Mutating a minibinder against a bacterial phosphohydrolase

Target sequence: MKTPIKNNQQLPWYALWCIQAHGNQKYGRKPYSVHLAAVAKLAVRFGFTDELIIMVCWLHDVLEDCPNESVATLLAAGFPPEAVAAAYALKDEDGATRDEKKAKTLPKIAANRVAVIVKLCDRLANVIMSRRNNQKKYNQYQHEQVAFKAALYHANDLELQPMWQRLEQLLAA

Starting binder sequence: MYYEYTDEDLKFIAAARIVEAQLAKEGFSPGNYTSEEFQIFKDKLKEYLEKNNIEIPERFKLLFQ

Modelled complex:
Amino acid sequence: MKTPIKNNQQLPWYALWCIQAHGNQKYGRKPYSVHLAAVAKLAVRFGFTDELIIMVCWLHDVLEDCPNESVATLLAAGFPPEAVAAAYALKDEDGATRDEKKAKTLPKIAANRVAVIVKLCDRLANVIMSRRNNQKKYNQYQHEQVAFKAALYHANDLELQPMWQRLEQLLAA
Amino acid sequence: MYYEYTDEDLKFIAAARIVEAQLAKEGFSPGNYTSEEFQIFKDKLKEYLEKNNIEIPERFKLLFQ
């Protein structure tokens, strides 16, 4: 065990693990970890501080982007099965187009509340970034919003309403 | 890392890695299972666990729903 860092820059083990798993991958011109951290910060900002949720914010693209990782390797690394199930739910299904992939993936996400929370945070982070830096991607999210909401919105889950309201606001511009 | 896992948990995880390796020889990508491939993985894993008298630990049962 390394000596603990006493200031506020210490990251939890799962964040460090995910940073290493993504390696040199970029989000735009920045390390992918910048995106992962932004997703986790949005979760906290909207009141989702449960460690499982924060862990999945960091983990959410490992199965998509890290070809040496799998359900079994994530379990072996120490991720609890709830986190691994949510990460699997978040992984895209196969399809010829983005729309086809999403049509198959969104029902998986909808069945796992942790995955829904993390997906909303991920979408919010991507919309915020694209609104400033990538008009084509922003327009794509605007076009996707009706289907995205139809798949993931749960009228009975009042805790998620502030995130849905913020997402609608950002996409109305 | 392993501080939260019992011996039964570790046996299960080792079994899952073996089945992933077996399916990889058949052309499956362990990090990139479709829902259909994931169902095949789960079925094969249950088969392996049964043959080897390994029970699915309670904490991992959600992976099979």
């Amino acid at each position: 065990m390394k000596t603990p860092i006493k200031n506020n820059q210490q990251l939890p083990w799962y964040a460090l693990w995910c940073i290493q798993a993504h390696g040199n991958q970029k989000y735009g011109r920045k390390p992918y970890s910048v995106h992962l951290a932004a997703v986790a910060k949005l979760a906290v900002r909207f009141g989702f501080t449960d460690e499982l949720i924060i862990m999945v914010c960091w983990l959410h693209d490992v199965l998509e982007d890290c070809p040496n990782e799998s359900v079994a390797t994530l379990l072996a690394a120490g991720f609890p099965p709830e986190a691994v199930a949510a990460a699997y739910a978040l992984k895209d299904e196969d399809g010829a187009t983005r729309d086809e992939k999403k049509a198959k993936t969104l029902p998986k996400i909808a069945a796992n509340r942790v995955a829904v929370i993390v997906k909303l945070c991920d979408r919010l982070a991507n919309v915020i970034m694209s609104r400033r830096n990538n008009q084509k991607k922003y327009n794509q999210y605007q076009h996707e919003q009706v289907a995205f909401k139809a798949a993931l919105y749960h009228a009975n889950d009042l805790e998620l309403q502030p995130m849905w309201q913020r997402l609608e606001q950002l996409l109305a511009a | 890392m392993y501080y939260e896992y019992t011996d039964e948990d570790l046996k299960f995880i080792a079994a899952a890695r073996i089945v992933e390796a077996q399916l990889a020889k058949e052309g499956f990508s362990p990090g990139n299972y479709t829902s259909e491939e994931f169902q095949i993985f789960k079925d094969k894993l249950k088969e392996y666990l049964e043959k080897n008298n390994i029970e699915i630990p309670e904490r991992f049962k959600l992976l099979f729903q």

The target is a bacterial phosphohydrolase, or possibly one domain of it, and the binder is a 65-residue miniprotein with three helices. Part of the site is a nonpolar surface formed by target Val71, Ala72, Leu75, Ala76 and Pro81. The starting binder covers it with Tyr5 from the N-terminal loop, Ile13 and Arg17 from helix 1, Phe38 from helix 2, and Arg59, Phe60, Leu62 and Leu63 from helix 3. The rest is more polar: binder Glu20 hydrogen bonds to target Ser70 and the Ala72 backbone, while binder Asn32, Thr34 and Ser35 meet target Tyr88, Lys91, Glu93 and Asp94.

All structures and binding changes here are computed predictions, and none is measured. Each step starts from the best design so far, called the reference, and is compared with it.

Step 1. Here the mutation of binder leucine 62 to methionine raises predicted binding. Leu62, in helix 3, rests against target Pro81 and Glu82. Met62 keeps those neighbours and also reaches target Ala85, which suggests that its longer, flexible side chain follows this target helix better than leucine does. Met62 is carried forward.

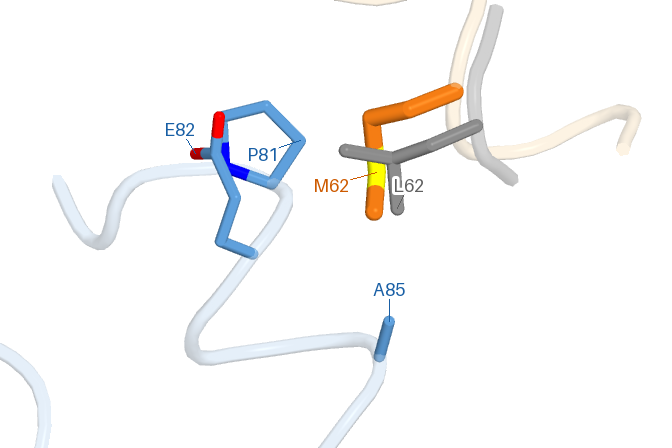
Leucine 62 to methionine beside target Pro81, Glu82 and Ala85, with the old side chain in gray, the new one in orange and target residues in blue. Only one of the repeated predictions is pictured each time, with dashes for its possible hydrogen bonds; the text follows the consensus of the predictions, so the two can differ.

Step 2. With binder methionine 1 changed to glutamine, the modelled association with the target is weaker than in the reference. The backbone of Met1 hydrogen bonds to target Glu51, whereas Gln1 holds no lasting contact. Since the lost bond comes from the backbone, the side chain probably acts indirectly, by affecting where the end of the chain settles. Met1 stays.

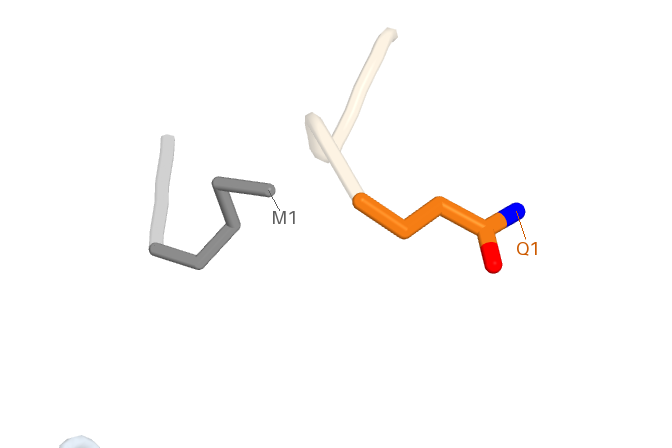
Methionine 1 to glutamine, with the old binder overlaid on the new pose and no target residue near enough to draw.

Step 3. Taken alone, binder serine 35 to phenylalanine is expected to hold the target about as tightly as the reference. Ser35, in helix 2, hydrogen bonds to target Tyr88 and Glu93 through its backbone and to Glu93 through its hydroxyl. Phe35 retains only the backbone bond to Glu93 but lies against target Lys108, while binder Tyr2 leaves target Trp13. The added packing may roughly repay the lost polar contacts. The reference is unchanged.

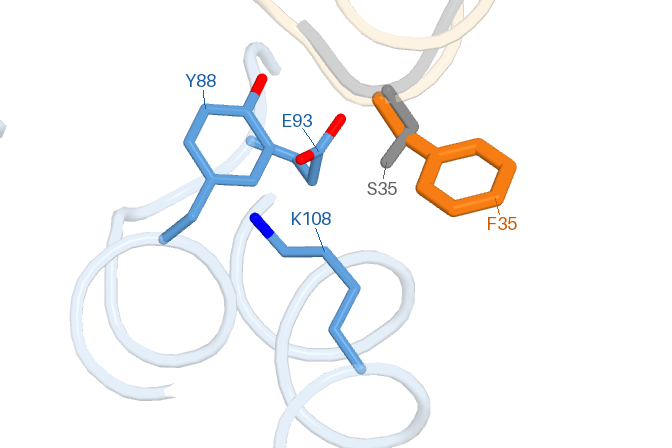
Serine 35 to phenylalanine, shown with target Tyr88, Glu93 and Lys108.

Step 4. Binder glutamate 20 to proline is predicted to weaken binding greatly. From helix 1, Glu20 hydrogen bonds to target Ser70 and the backbone of Ala72, and also lies against Ala72. The variant cannot be placed reliably on the target. Proline has no polar side chain to make those bonds and tends to disrupt helices, and either property could account for the loss. Glu20 stays.

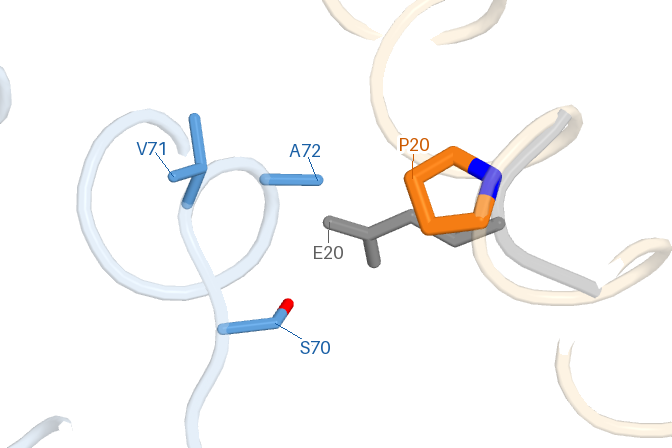
Glutamate 20 to proline, overlaid on the reference pose beside target Ser70, Val71 and Ala72.

Step 5. The binder takes arginine 17 to valine, glutamate 20 to glutamine and serine 35 to tyrosine together, and according to the prediction it binds far worse than the reference. No dependable pose emerges, so only the old contacts are known: Arg17 against target Ala72, Glu20 bonded to target Ser70 and Ala72, and Ser35 bonded to target Tyr88 and Glu93. Removing the charge at position 20 is a plausible cause, but its effect cannot be separated from the shorter side chain at 17 or the bulkier one at 35. None is kept.

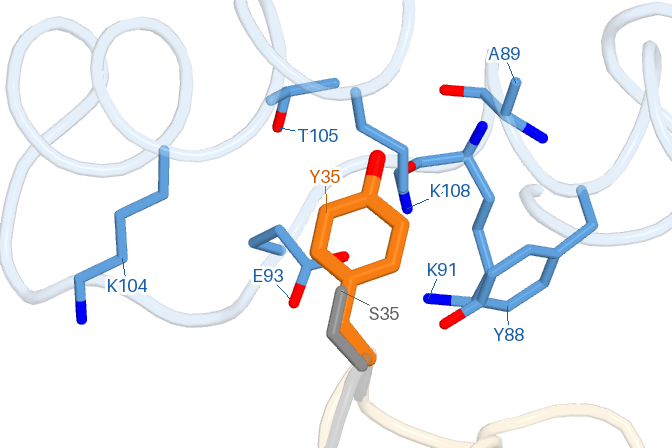
Serine 35 to tyrosine, overlaid on the reference pose among target residues including Tyr88, Lys91, Glu93 and Lys108.

Step 6. Here binder alanine 16 to leucine, glutamate 20 to phenylalanine and arginine 59 to methionine together lower predicted binding sharply. In the reference, Ala16 in helix 1 only grazes target Ala72, and Arg59 brushes target Pro80 and Pro81. The variant has no trustworthy placement. Phenylalanine cannot replace the hydrogen bonds of Glu20, and a leucine one turn away may add crowding, though the share of each mutation is unknown. All are dropped.

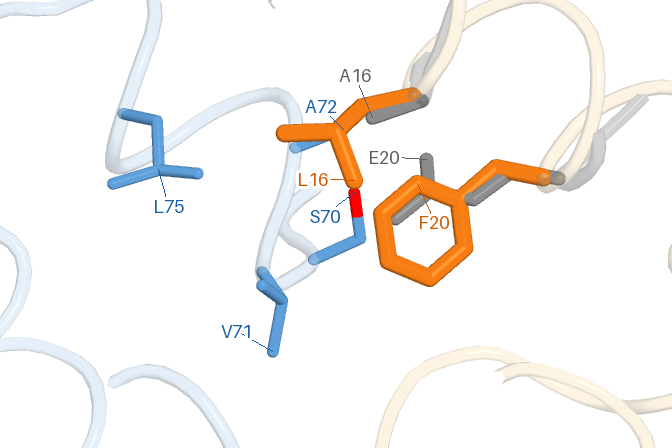
Glutamate 20 to phenylalanine and alanine 16 to leucine, overlaid on the reference pose with target Ser70, Val71, Ala72 and Leu75.

Step 7. In the binder arginine 59 to glutamate variant, the computed association is far weaker than in the reference. Arg59 makes only glancing contact with target Pro80 and Pro81, and Glu59 still skims Pro81, so the contacts do not explain so large a drop. One possibility is electrostatic, since the mutation turns a positive charge negative in the neighbourhood of target Glu82. Arg59 stays.

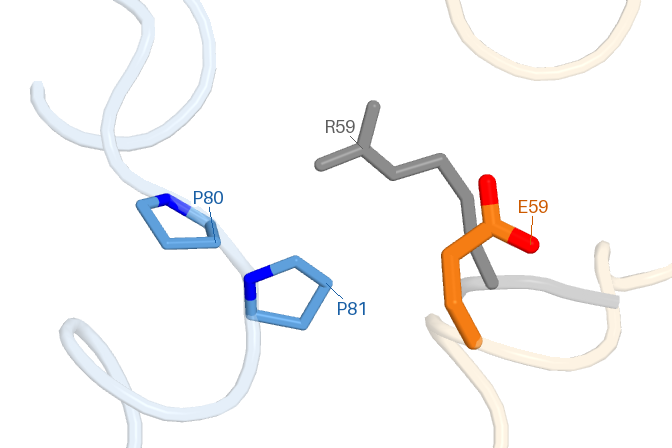
Arginine 59 to glutamate next to target Pro80 and Pro81.

Step 8. On its own, binder proline 30 to threonine gives a variant expected to bind about as tightly as the reference. Pro30, in the loop between helices 1 and 2, lightly touches target Glu69 and Ser70, and Thr30 is similarly loose against Pro67 and Ser70. The backbones of binder Thr34 and Ser35 lose their hydrogen bonds to target Tyr88, but the Ser35 side chain bonds to it instead. Binder Arg17 also gains contact with target Thr73, and binder Arg59 with target Pro81. These shifts appear to cancel, and Pro30 stays.

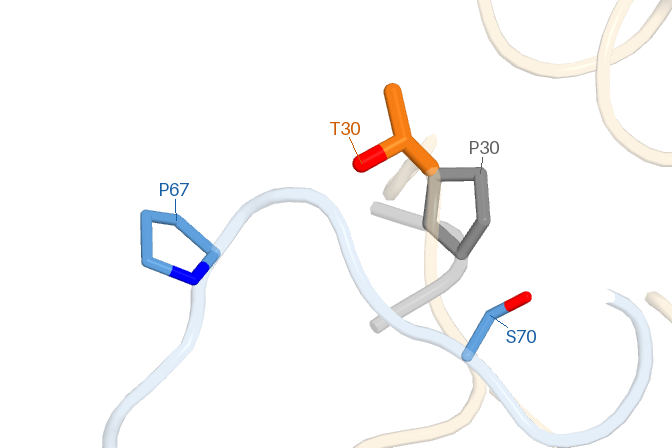
Proline 30 to threonine near target Pro67 and Ser70.

Step 9. Binder tyrosine 2 to phenylalanine has essentially no effect on predicted binding. Tyr2, in the N-terminal loop, rests on target Trp13, whereas Phe2 rests on target Met1. The ring changes partners at no evident cost, suggesting that neither the hydroxyl nor the Trp13 contact matters much. The reference keeps Tyr2.

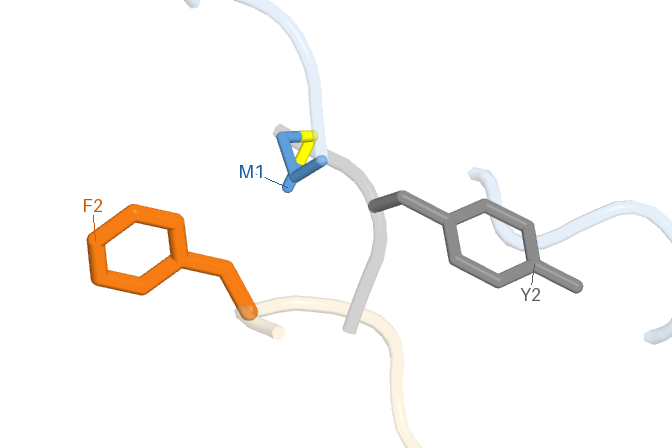
Tyrosine 2 to phenylalanine with target Met1, the old binder overlaid on the new pose.

Step 10. According to the prediction, the binder glycine 31 to serine variant binds better than the reference. Gly31, in the loop after helix 1, makes only faint contact with target Leu63, Glu69, Ser70 and Lys91. Ser31 sits against target Pro67 and hydrogen bonds to its backbone. A small hydroxyl side chain is well suited to an exposed backbone carbonyl, and replacing glycine may also steady the binder loop. Ser31 joins Met62 in the reference.

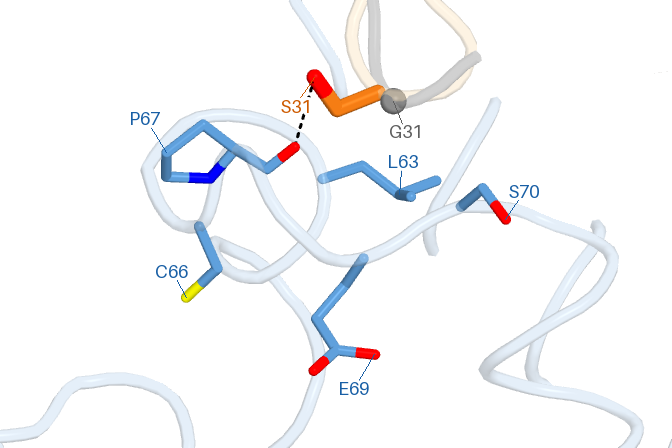
Glycine 31 to serine among target Leu63, Cys66, Pro67, Glu69 and Ser70.

Step 11. Here binder serine 35 to alanine, arginine 59 to lysine and phenylalanine 60 to leucine together lower predicted binding by a large margin. Ala35 gives up the hydrogen bonds to target Tyr88 and Glu93 and merely brushes Glu93. Lys59 grazes target Pro81 as arginine does, and Leu60 still meets target Leu75 and Pro81. Elsewhere, binder Glu20 loses its hold on target Ala72. The N-terminal loop also rearranges: binder Tyr3 engages target Gly78 and Pro81, while binder Tyr5 leaves Gly78 and bonds to the backbone of target Phe79. The lost polar contacts may outweigh these gains, but no single mutation can be blamed. All are discarded.

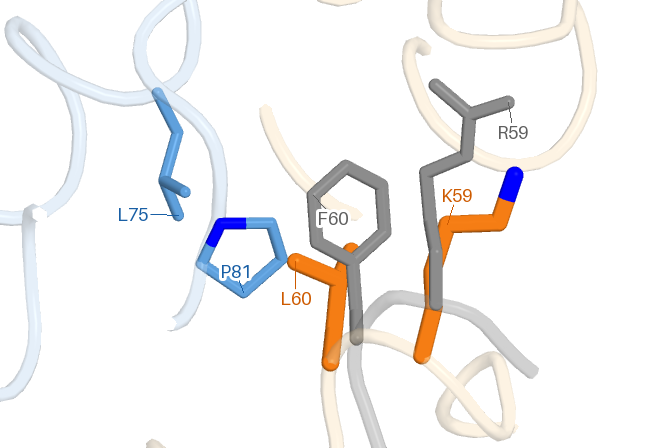
Phenylalanine 60 to leucine and arginine 59 to lysine beside target Leu75 and Pro81.

Step 12. With binder phenylalanine 38 to tyrosine, lysine 42 to threonine and phenylalanine 60 to tyrosine, the modelled association is stronger than in the reference. Tyr38 stays against target Tyr88 but leaves Val71, which binder Phe41 now covers. Position 42, also in helix 2, has no persistent target contact before or after. Tyr60 keeps the contacts with target Leu75 and Pro81, and binder Arg59 settles onto Pro81. Binder Tyr5 loses contact with target Gly78, and the binder Tyr33 backbone loses its bond to Tyr88. Neither new tyrosine hydroxyl shows a hydrogen bond to the target, so the gain may reflect better overall seating, and it belongs to the set as a whole. All three mutations are carried forward.

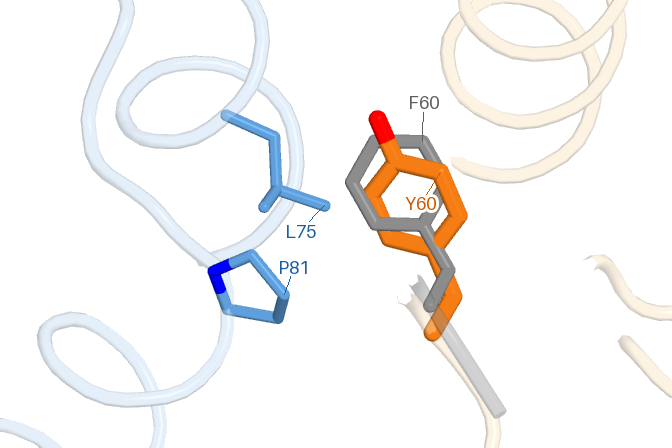
Phenylalanine 60 to tyrosine beside target Leu75 and Pro81.

Step 13. Taken alone, binder proline 30 to isoleucine is expected to hold the target less tightly than the reference. Pro30 skims target Glu69 and Ser70, and Ile30 skims only Ser70. Further away, binder Tyr5 loses its packing against target Leu75, and the backbones of binder Thr34 and Ser35 let go of target Tyr88. Threonine in step 8 sheds the same backbone bonds but gains other contacts, so the lack of compensation may explain the loss here. Pro30 stays.

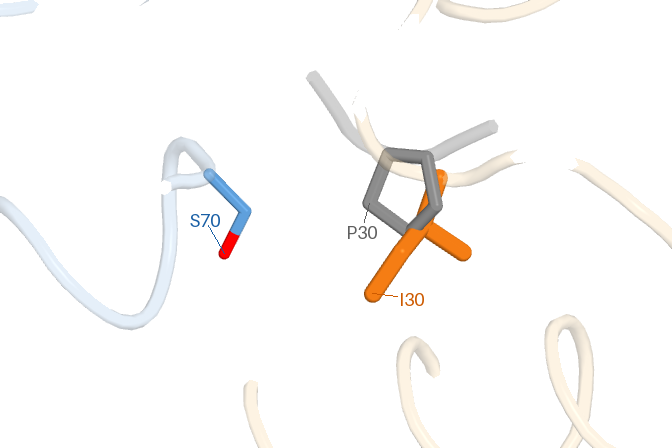
Proline 30 to isoleucine near target Ser70.

Step 14. Binder methionine 62 to valine improves predicted binding. Val62 touches the same target residues as Met62, namely Pro81, Glu82 and Ala85. Elsewhere, binder Phe12 now meets target Leu75, binder Leu63 meets target Val84, and the binder Ser35 hydroxyl bonds to target Tyr88. Length alone therefore cannot explain step 1. Methionine and valine both contact Ala85 where leucine does not, and the compact valine may also let the surrounding surfaces close up. Val62 enters the reference.

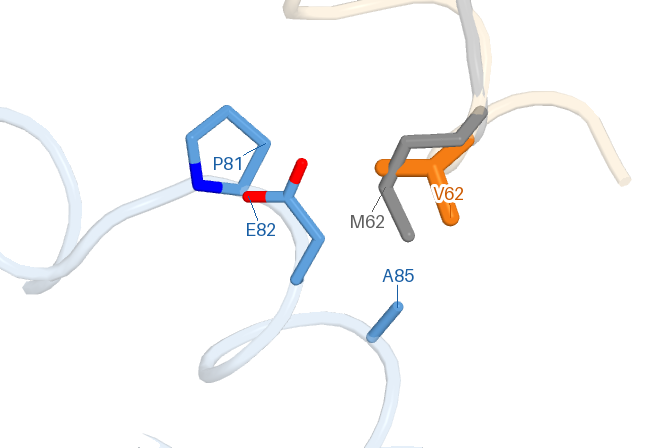
Methionine 62 to valine beside target Pro81, Glu82 and Ala85.

Step 15. According to the prediction, the binder glutamate 20 to asparagine variant binds far worse than the reference. Glu20 at this point hydrogen bonds to target Ser70 and to the backbone of Val71 and Ala72, while also resting on Ala72. The shorter, neutral Asn20 keeps only the Ser70 bond. Binder Tyr5, Ser35 and Phe41 lose contacts too, and new ones made by binder Tyr5, Tyr33 and Leu63 apparently do not compensate. Val71 and Ala72 begin a target helix, where backbone NH groups lack helical partners and favor a negative charge, so glutamate probably serves as a cap. Glu20 stays.

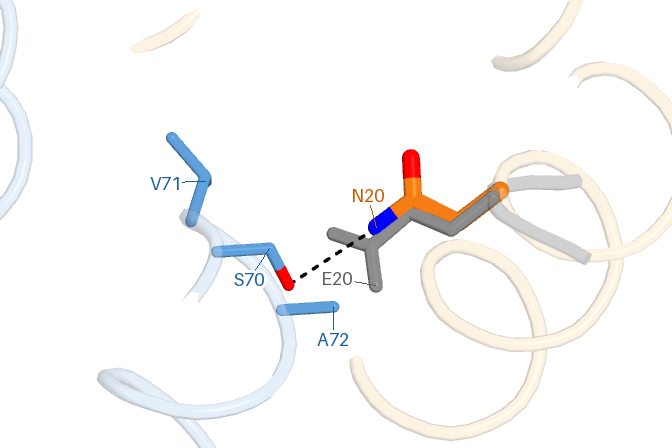
Glutamate 20 to asparagine with target Ser70, Val71 and Ala72.

Step 16. Here binder tyrosine 33 to arginine lowers computed binding. Tyr33, in the loop before helix 2, has only marginal contact with target Tyr88 and Lys91. Arg33 lies against Lys91 and makes a backbone hydrogen bond to it, but also brings its positive charge close to that of the lysine. Binder Thr34 loses its backbone bond to Tyr88, while binder Ala16 gains contact with target Ala72. Repulsion and the lost bond plausibly outweigh the added contact. Tyr33 stays.

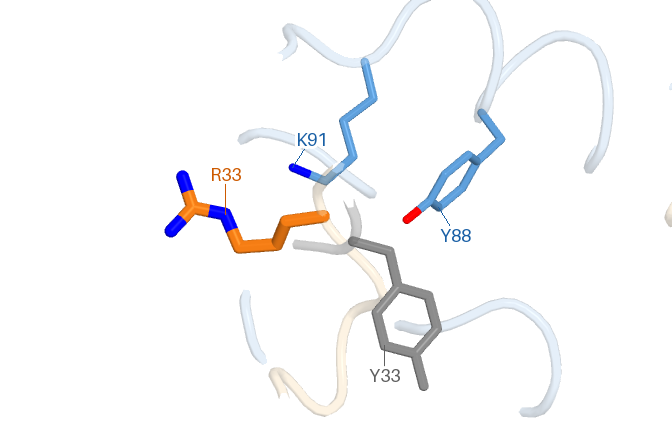
Tyrosine 33 to arginine near target Tyr88 and Lys91.

Step 17. In the binder glutamate 20 to isoleucine variant, the predicted association is far weaker than in the reference, and its position on the target is uncertain. A nonpolar side chain cannot hydrogen bond to target Ser70 or the backbone of Val71 and Ala72. This fits the capping interpretation, as every replacement tried at position 20 removes the carboxylate and comes with a large loss. The mutation is dropped.

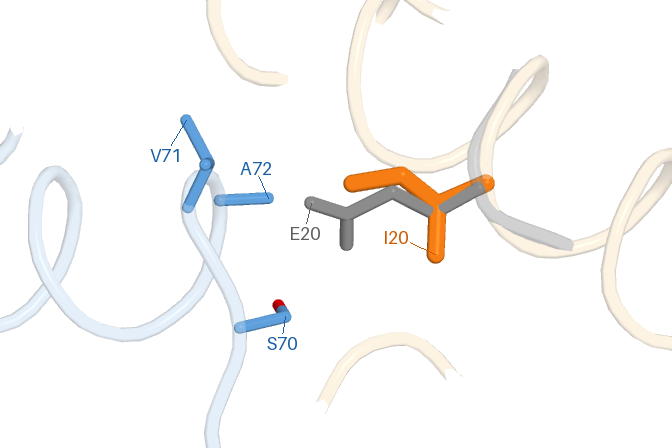
Glutamate 20 to isoleucine, overlaid on the reference pose beside target Ser70, Val71 and Ala72.

Step 18. By itself, binder tyrosine 60 to histidine gives a variant expected to bind less tightly than the reference. His60 still meets target Leu75 and Pro81, but binder Phe12 comes off Leu75 and the binder Ser35 hydroxyl loses its bond to target Tyr88. The smaller, more polar ring probably covers this hydrophobic patch less well. Tyr60 stays.

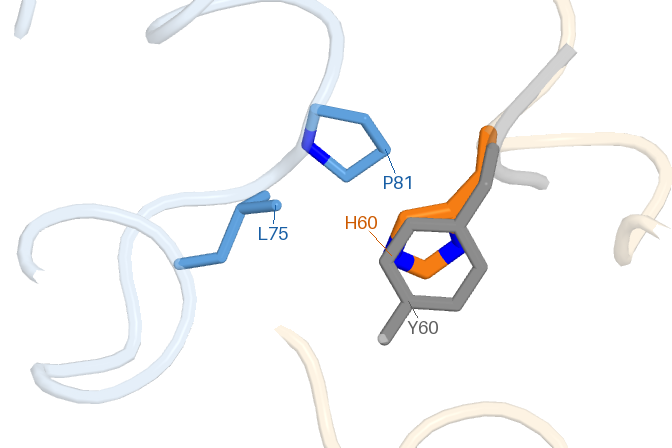
Tyrosine 60 to histidine beside target Leu75 and Pro81.

Step 19. Binder tyrosine 38 to aspartate severely weakens predicted binding. Tyr38 lies against target Tyr88, and the aspartate variant yields no credible bound arrangement. Both phenylalanine and tyrosine provide a broad ring at this position, whereas a short, charged side chain would likely leave a gap and be costly to bury. Tyr38 stays.

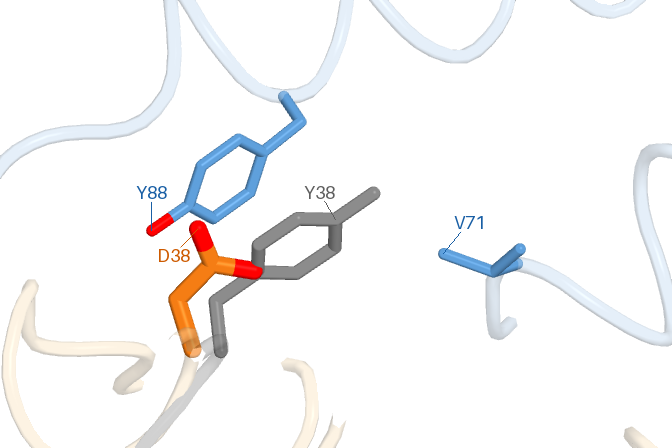
Tyrosine 38 to aspartate, overlaid on the reference pose with target Val71 and Tyr88.

The best design overall is the reference set in step 14, which has a confidently modelled interface and is predicted to bind far better than the start. It carries glycine 31 to serine, phenylalanine 38 to tyrosine, lysine 42 to threonine, phenylalanine 60 to tyrosine and leucine 62 to valine.

Final binder sequence: MYYEYTDEDLKFIAAARIVEAQLAKEGFSPSNYTSEEYQIFTDKLKEYLEKNNIEIPERYKVLFQ

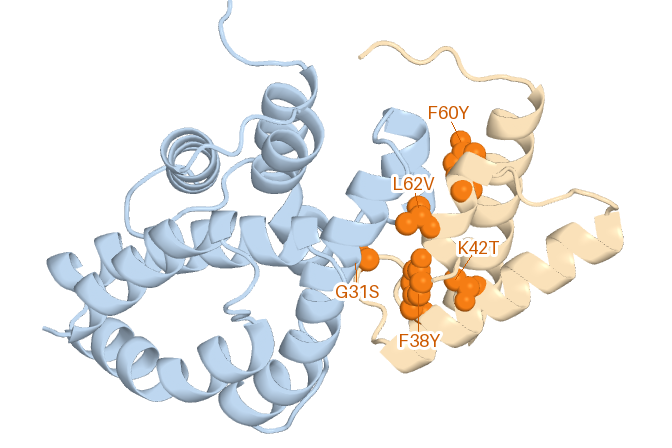
The whole final complex, with the target in pale blue, the binder in pale orange and side chains that differ from the start as orange spheres.

For this target, the predictions most clearly favor a glutamate at binder position 20, reaching target Ser70 and the backbone of Val71 and Ala72. They also favor a serine at 31 for the backbone of target Pro67. Binder Asn32, Thr34 and Ser35 supply the polar contacts with target Tyr88, Lys91 and Glu93, although position 35 tolerates phenylalanine.

For packing, the predictions favor large aromatic rings at binder position 38, against target Tyr88, and at 60, against target Leu75 and Pro81. At 62, facing target Pro81, Glu82 and Ala85, valine is preferred to methionine, and methionine to leucine. Binder Tyr5, Phe12, Ile13, Arg17, Phe41 and Leu63 complete the cover of the nonpolar surface.

The predictions argue against replacing binder Glu20, placing an acidic residue at 38 or 59, putting a positive charge at 33 beside target Lys91, or shrinking the ring at 60. Isoleucine at 30 and glutamine at 1 are also disfavored, so even loop positions with little side-chain contact deserve care.